The starting design is a nanobody directed at an anti-sigma F factor antagonist from Sporomusaceae. It sits with all three of its CDR loops against a patch of target loops and the helical surface beside them.

Target sequence: MNISTSMKKGILVIRAEGDLDMHVSNQFRQTFDEALDSSGARSAVLNFQGITFVDSSGIGVILGRYKRITAQGGKMAVTNLEPQVQKLFELAGLSQIIHFFNNETEALEML

Starting nanobody: QVQLQESGGGLVQPGGSLRLSCAASGFTFSTFRMSWVRQAPGEGREWVSSISSSGGETYYADSVKGRFTIARDNVKNTLYLLMDSLKSDDTAVYYCAKTFGFLQGRGLYQYWGQGTQVTVSS

Predicted starting complex, target first:
Amino acid sequence: MNISTSMKKGILVIRAEGDLDMHVSNQFRQTFDEALDSSGARSAVLNFQGITFVDSSGIGVILGRYKRITAQGGKMAVTNLEPQVQKLFELAGLSQIIHFFNNETEALEML
Amino acid sequence: QVQLQESGGGLVQPGGSLRLSCAASGFTFSTFRMSWVRQAPGEGREWVSSISSSGGETYYADSVKGRFTIARDNVKNTLYLLMDSLKSDDTAVYYCAKTFGFLQGRGLYQYWGQGTQVTVSS
Repeated sequence: MNISTSMKKGILVIRAEGDLDMHVSNQFRQTFDEALDSSGARSAVLNFQGITFVDSSGIGVILGRYKRITAQGGKMAVTNLEPQVQKLFELAGLSQIIHFFNNETEALEML
Repeated sequence: QVQLQESGGGLVQPGGSLRLSCAASGFTFSTFRMSWVRQAPGEGREWVSSISSSGGETYYADSVKGRFTIARDNVKNTLYLLMDSLKSDDTAVYYCAKTFGFLQGRGLYQYWGQGTQVTVSS
């Protein structure tokens, strides 16, 4: 899994590609948490352009990061989802709590 | 356009072996998890096996574990299923599929082509 981080308009942006599954959930958690700690951001945007597979472990790590963001009063969004991955997120109930946007620019404007 | 062409099916006796192939084109094969899924006449689709994009992780349904081997060649953009110790219950059309996820034991699959028929009968 390739993960990159940046800051835009005071919001943490995380870009990831590959499989989001049990083999990489710890890497994603650690990268997210370290970037959040070092940046001081309260809100995050997950750009998943390039995520090609997600399972229950991947859903769980996203939920854990959502809980951390909301505990500090922030908001979290996901962008650039492949249609099948978006359907999986909707079936898992993530659309009820996490904002979905088409791209980073839209997410950064609306958060 | 995404294309998946399965081949290598046929008629075999119980205990026999077959090697299925799936030629992939129209997408970056090496970046996607791939699966074999089968469908017997009048039944729903059944997951058989999956392989990670790199080939480093393999997964099998309990009904085929120890008998089937999934493999991939990312240079030739080809997926394989080596089937040993075939049983009548293995009779089905076998499809290869791009796999996008699993949720609550259910996978997201894509099917291209007509599949390849495997028939196990004495």

Residues are numbered sequentially along each chain, not by an antibody scheme. Every structure and outcome here comes from computational prediction, with no assay behind it.

In CDR1, T31 and F32 meet target T52, while R33 forms salt bridges with target D19 and D21. In CDR2, E57 and Y59 engage target H23. CDR3 lies along target F53 and V54, and its L103 and L108 reach a hydrophobic patch formed by target L88, L91 and A92.

The first design carries F102H. In the parent, F102 of CDR3 rests against target F53 and shares a backbone hydrogen bond with target V54. The predicted effect is strongly negative. The nanobody can no longer be placed reliably on the target, so any explanation is indirect. Histidine keeps a flat ring but is smaller and more polar, which probably makes it a poor partner for this hydrophobic surface.

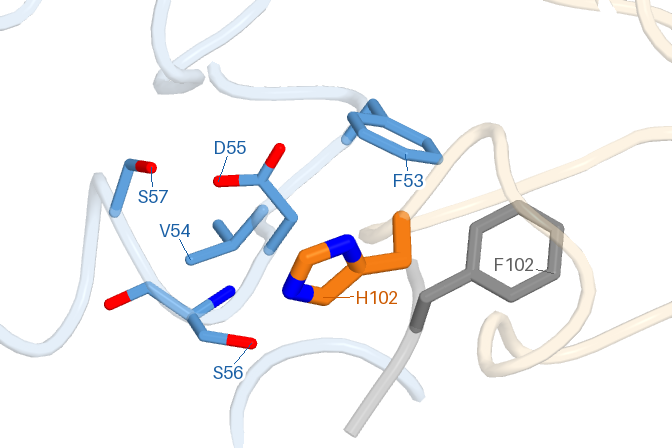
F102H laid onto the parent's pose, with the old side chain in gray, the new one in orange and target residues F53 to S57 in blue. The close-ups each come from a single predicted structure, whose polar contacts are dashed; the discussion ignores those that don't recur across predictions.

G101Y puts a large ring at the neighboring position, where glycine only grazes target F53, V54 and L88. This design is a poorer predicted binder, and its placement is uncertain. There may be too little room for tyrosine, or the loop may need a backbone shape that glycine adopts more easily.

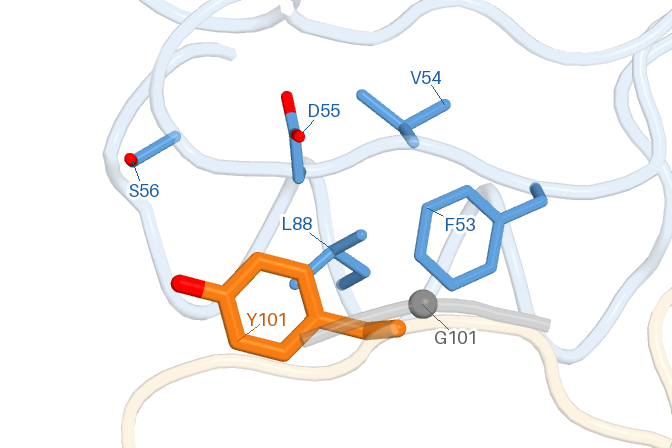
G101Y beside target F53 to S56 and L88.

F102K exchanges the ring that lies against target F53 for a flexible, positively charged chain. The edit is predicted to diminish binding sharply, and no dependable arrangement of the complex emerges. Burying a charge is costly, and together with the histidine result this suggests that position 102 needs a large nonpolar side chain.

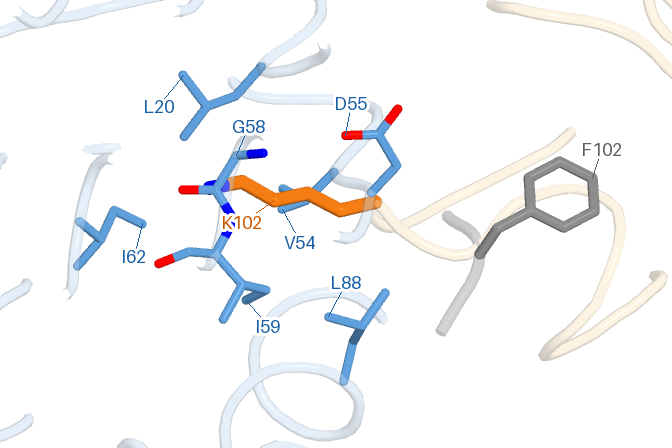
F102K laid onto the parent's pose, among target residues including L20, V54, I59, I62 and L88.

R33Q alters the CDR1 arginine that pairs with target D19 and D21 and leans on target F53. It is predicted to be severely damaging, leaving the binding mode unresolved. Glutamine can form hydrogen bonds, but it is shorter and neutral, so it probably cannot replace arginine opposite the aspartates.

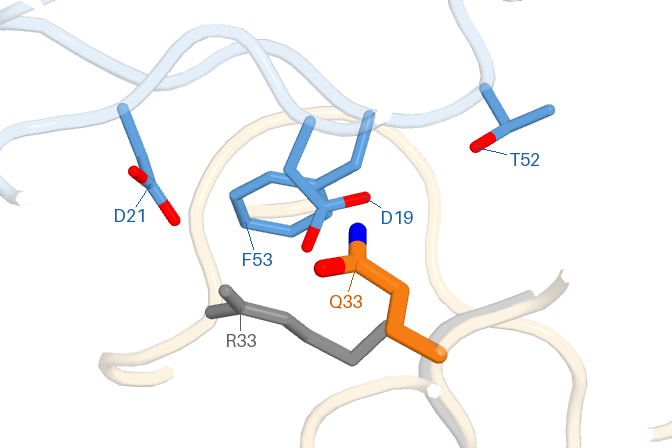
R33Q laid onto the parent's pose, near target D19, D21, T52 and F53.

Q110D shortens a CDR3 side chain that makes only glancing contact with target Q84, and gives it a negative charge. The edit is predicted to boost binding greatly and is carried forward. D110 settles against target Q84, and nanobody L103 gains a contact with target D55. The loop may seat better as a whole, though these modest changes do not fully explain so large a gain.

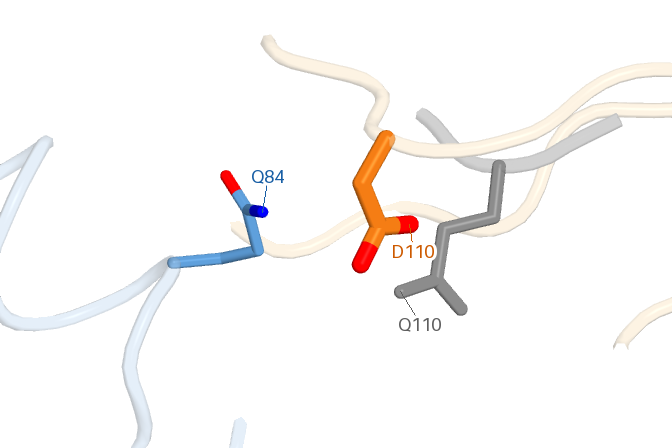
Q110D next to target Q84.

On this new parent, F32Y adds a hydroxyl to the CDR1 ring that rests on target T52. The predicted effect is positive, and the edit joins Q110D in the parent. Y32 keeps the T52 contact and also lies against target E82, forming a hydrogen bond with it. The added polar interaction is the likely benefit, and it apparently outweighs the loss of contact between nanobody D110 and target Q84.

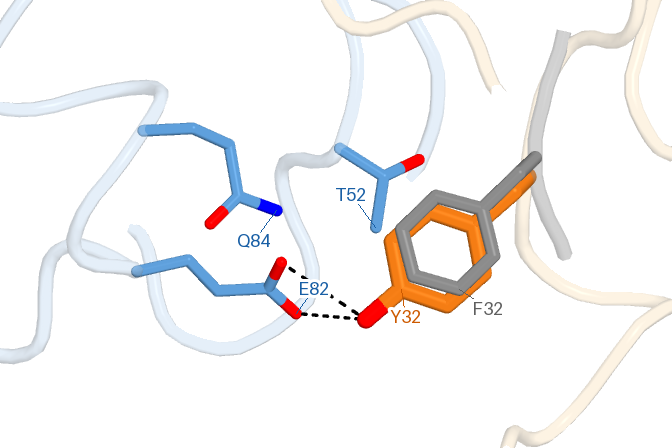
F32Y with target T52, E82 and Q84.

Y32L replaces that tyrosine, which spans target T52 and E82, with a branched aliphatic residue. The result is a much poorer predicted binder. Leucine scarcely reaches T52, the E82 contacts disappear, and nanobody F100 loses its backbone hydrogen bond to target V54. The ring may therefore help position CDR3 as well as touch the target itself.

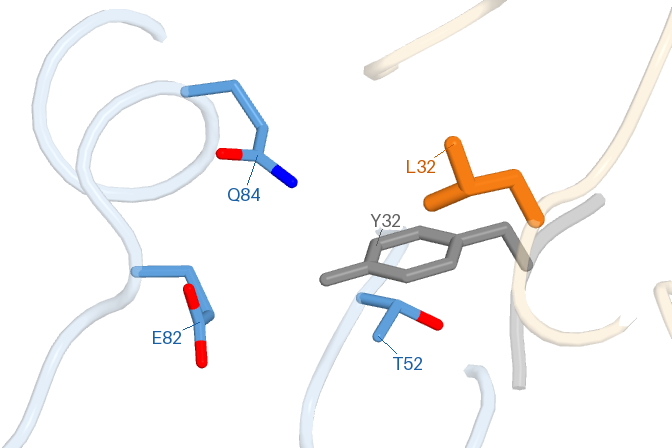
Y32L with target T52, E82 and Q84.

R33M substitutes a long, uncharged side chain for the arginine that bridges target D19 and D21 and touches F53. Predicted binding is greatly diminished, and the nanobody has no well-defined position. Methionine can mimic the nonpolar stem of arginine, so the charged tip is probably what is missed.

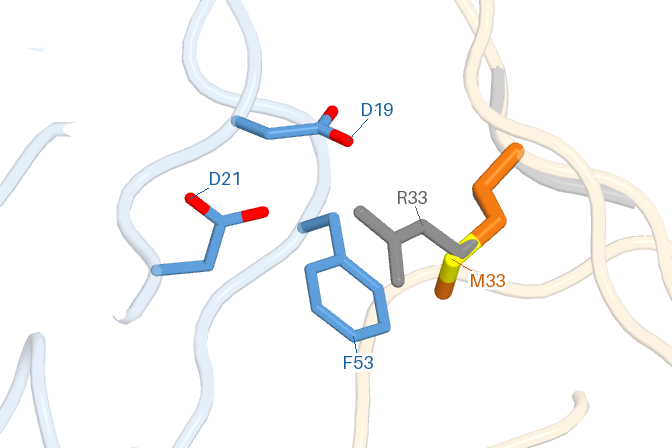
R33M laid onto the parent's pose, facing target D19, D21 and F53.

T99H changes a small residue near the start of CDR3 that sits against target F53. The predicted effect is large and negative. The modelled complex is too uncertain to show new contacts, but an imidazole ring plausibly crowds a space that threonine fits.

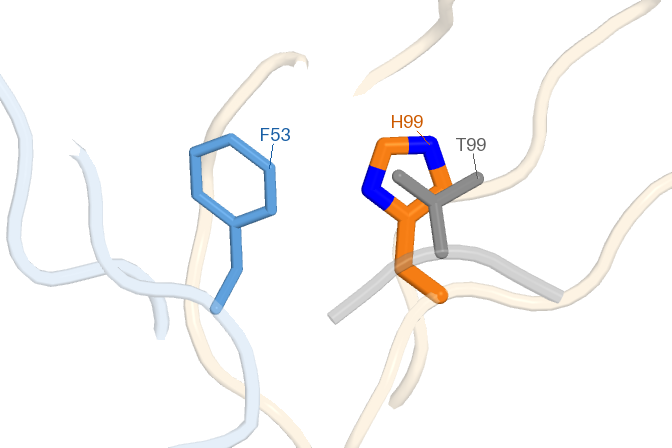
T99H laid onto the parent's pose, beside target F53.

T31R lengthens a CDR1 residue whose contact is a backbone hydrogen bond to target T52. The edit is predicted to be advantageous, so the parent now carries T31R+F32Y+Q110D. R31 preserves the backbone bond and adds a salt bridge to target E82, while nanobody D110 regains its contact with target Q84. The likely reason for the gain is that a backbone contact leaves the side chain free to reach a nearby opposite charge.

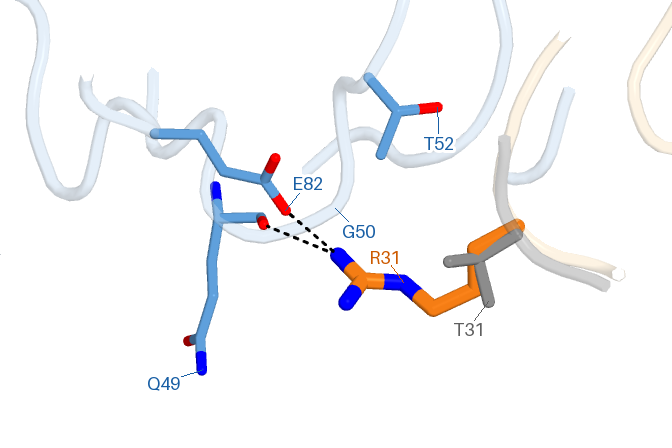
T31R with target Q49, G50, T52 and E82.

Y32I puts a beta-branched side chain in place of the ring that touches target T52 and hydrogen-bonds to target E82. It is predicted to diminish binding. I32 still contacts T52 but not E82, and the salt bridge from nanobody R31 to E82 also disappears. Like leucine, isoleucine seems unable to supply the reach and flat shape of an aromatic ring.

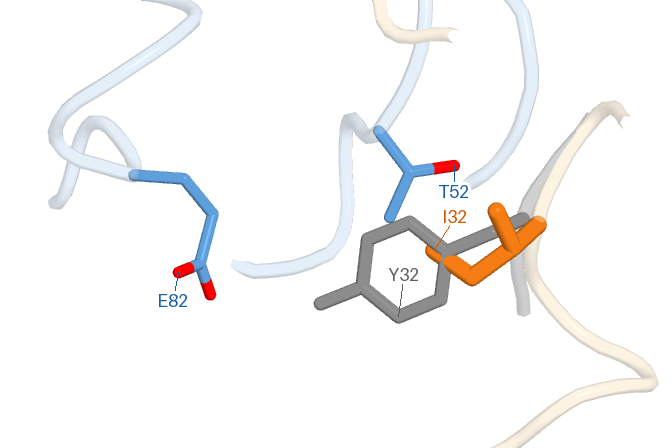
Y32I near target T52 and E82.

In CDR2, E57Y replaces a glutamate that, in the current parent, both touches target H23 and hydrogen-bonds to it. The edit is predicted to be tolerated, with essentially no change, and the parent keeps E57. Tyrosine stays against H23 without the hydrogen bond. Either that bond contributes little or the ring's packing compensates for it.

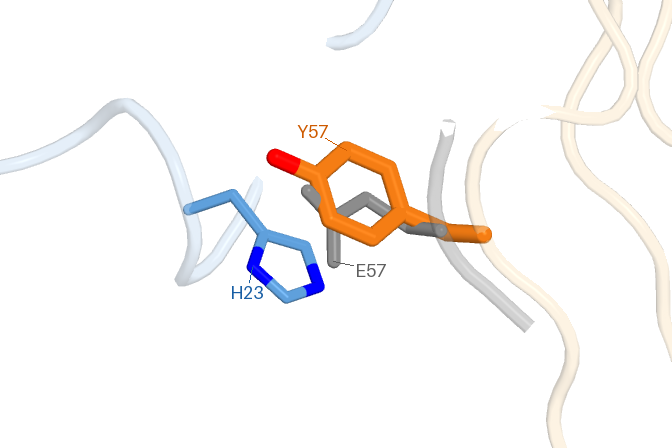
E57Y beside target H23.

R33N places a short amide where arginine meets target D19, D21 and F53. This design is a far poorer predicted binder, with no trustworthy placement on the target. Asparagine, glutamine and methionine differ in length and polarity, yet fare alike. Their shared lack of positive charge is the simplest explanation.

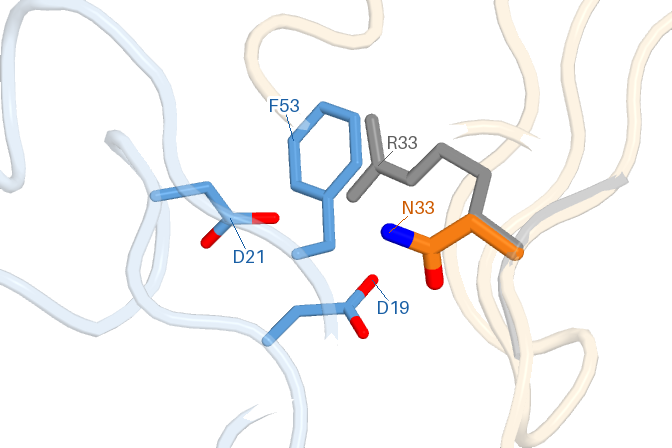
R33N laid onto the parent's pose, facing target D19, D21 and F53.

F100V shrinks a CDR3 residue whose ring lies against target Q84 and L88 in the parent, and whose backbone hydrogen-bonds to that of target V54. The edit is predicted to be highly damaging. Valine retains the backbone bond and the Q84 contact but no longer reaches L88. Nanobody F102 gains a backbone hydrogen bond to target S56, which apparently cannot offset the lost hydrophobic packing.

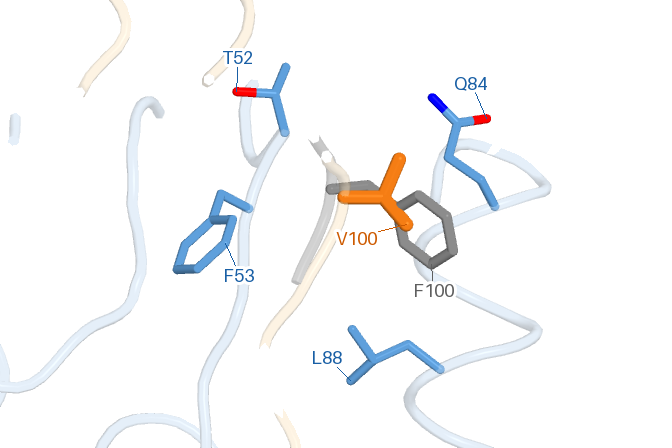
F100V with target T52, F53, Q84 and L88.

F100W instead enlarges the ring that touches target Q84 and L88. Its predicted effect is strongly negative. Tryptophan keeps the V54 backbone bond and contacts target T52, E82, Q84 and V85, but not L88. Meanwhile nanobody L103 loses its contacts with target D55, S56 and L88. The larger ring probably makes room for itself at the expense of the rest of the loop, so phenylalanine appears to be the size that fits.

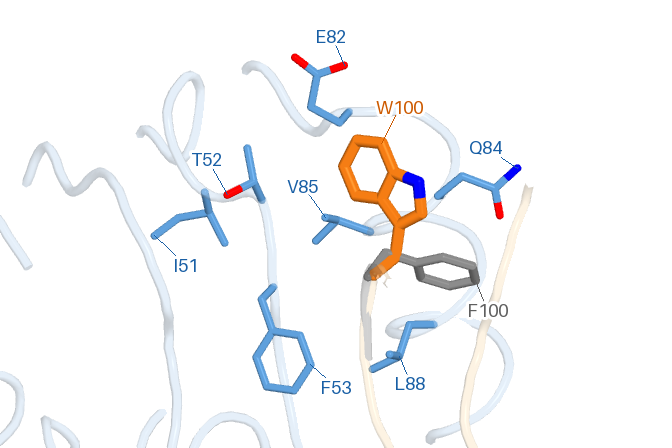
F100W among target residues including T52, E82, Q84, V85 and L88.

R31P introduces a rigid residue where arginine makes a backbone hydrogen bond to target T52 and a salt bridge to target E82. The edit is predicted to be damaging. Proline retains the backbone bond but cannot form the salt bridge. Since threonine also trails arginine here, the charge pair is the likely difference.

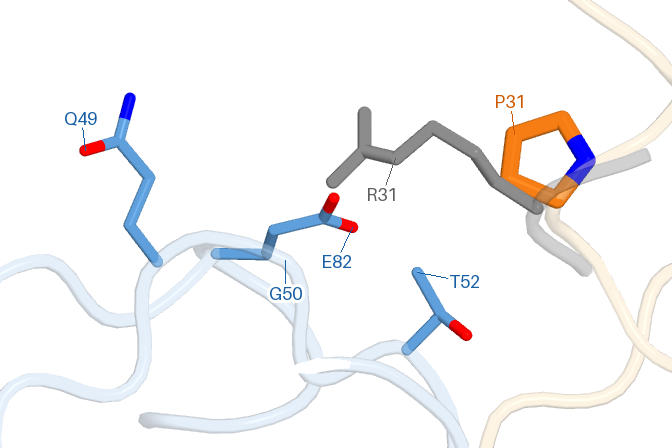
R31P with target Q49, G50, T52 and E82.

The best design overall is T31R+F32Y+Q110D, a far better predicted binder than the start, with a confidently modelled interface.

Final nanobody: QVQLQESGGGLVQPGGSLRLSCAASGFTFSRYRMSWVRQAPGEGREWVSSISSSGGETYYADSVKGRFTIARDNVKNTLYLLMDSLKSDDTAVYYCAKTFGFLQGRGLYDYWGQGTQVTVSS

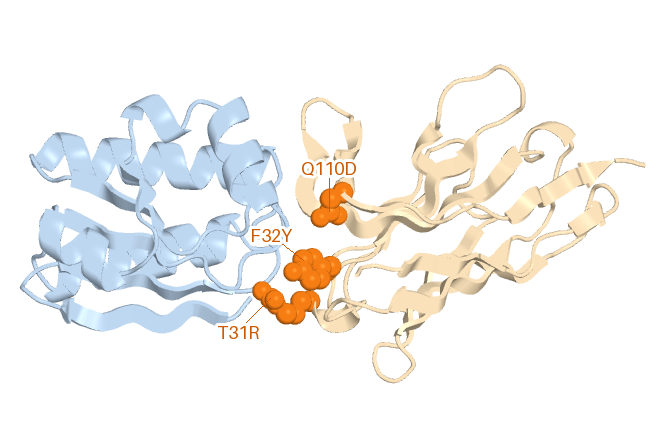
The final complex, with the target in pale blue, the nanobody in pale orange and the side chains from T31R+F32Y+Q110D as orange spheres.

Against this target, the predictions favor a CDR1 that complements the acidic loop residues. Arginine at 33 pairs with target D19 and D21, arginine at 31 pairs with target E82, and tyrosine at 32 covers target T52 while hydrogen-bonding to E82. In CDR3 they favor phenylalanines at 100 and 102, whose backbones bond to target V54 while their rings meet target Q84, L88 and F53. Threonine at 99 and glycine at 101 suit the spaces beside those rings, and aspartate is preferred to glutamine at 110, next to target Q84. Nanobody Y59, L103 and L108 also touch the target, but their alternatives are untested.

The predictions disfavor neutral residues at 33, aliphatic ones at 32, proline at 31, added bulk at 99 or 101, polar or charged side chains at 102, and either shrinking or enlarging F100. Position 57, opposite target H23, appears more permissive and accepts glutamate or tyrosine about equally.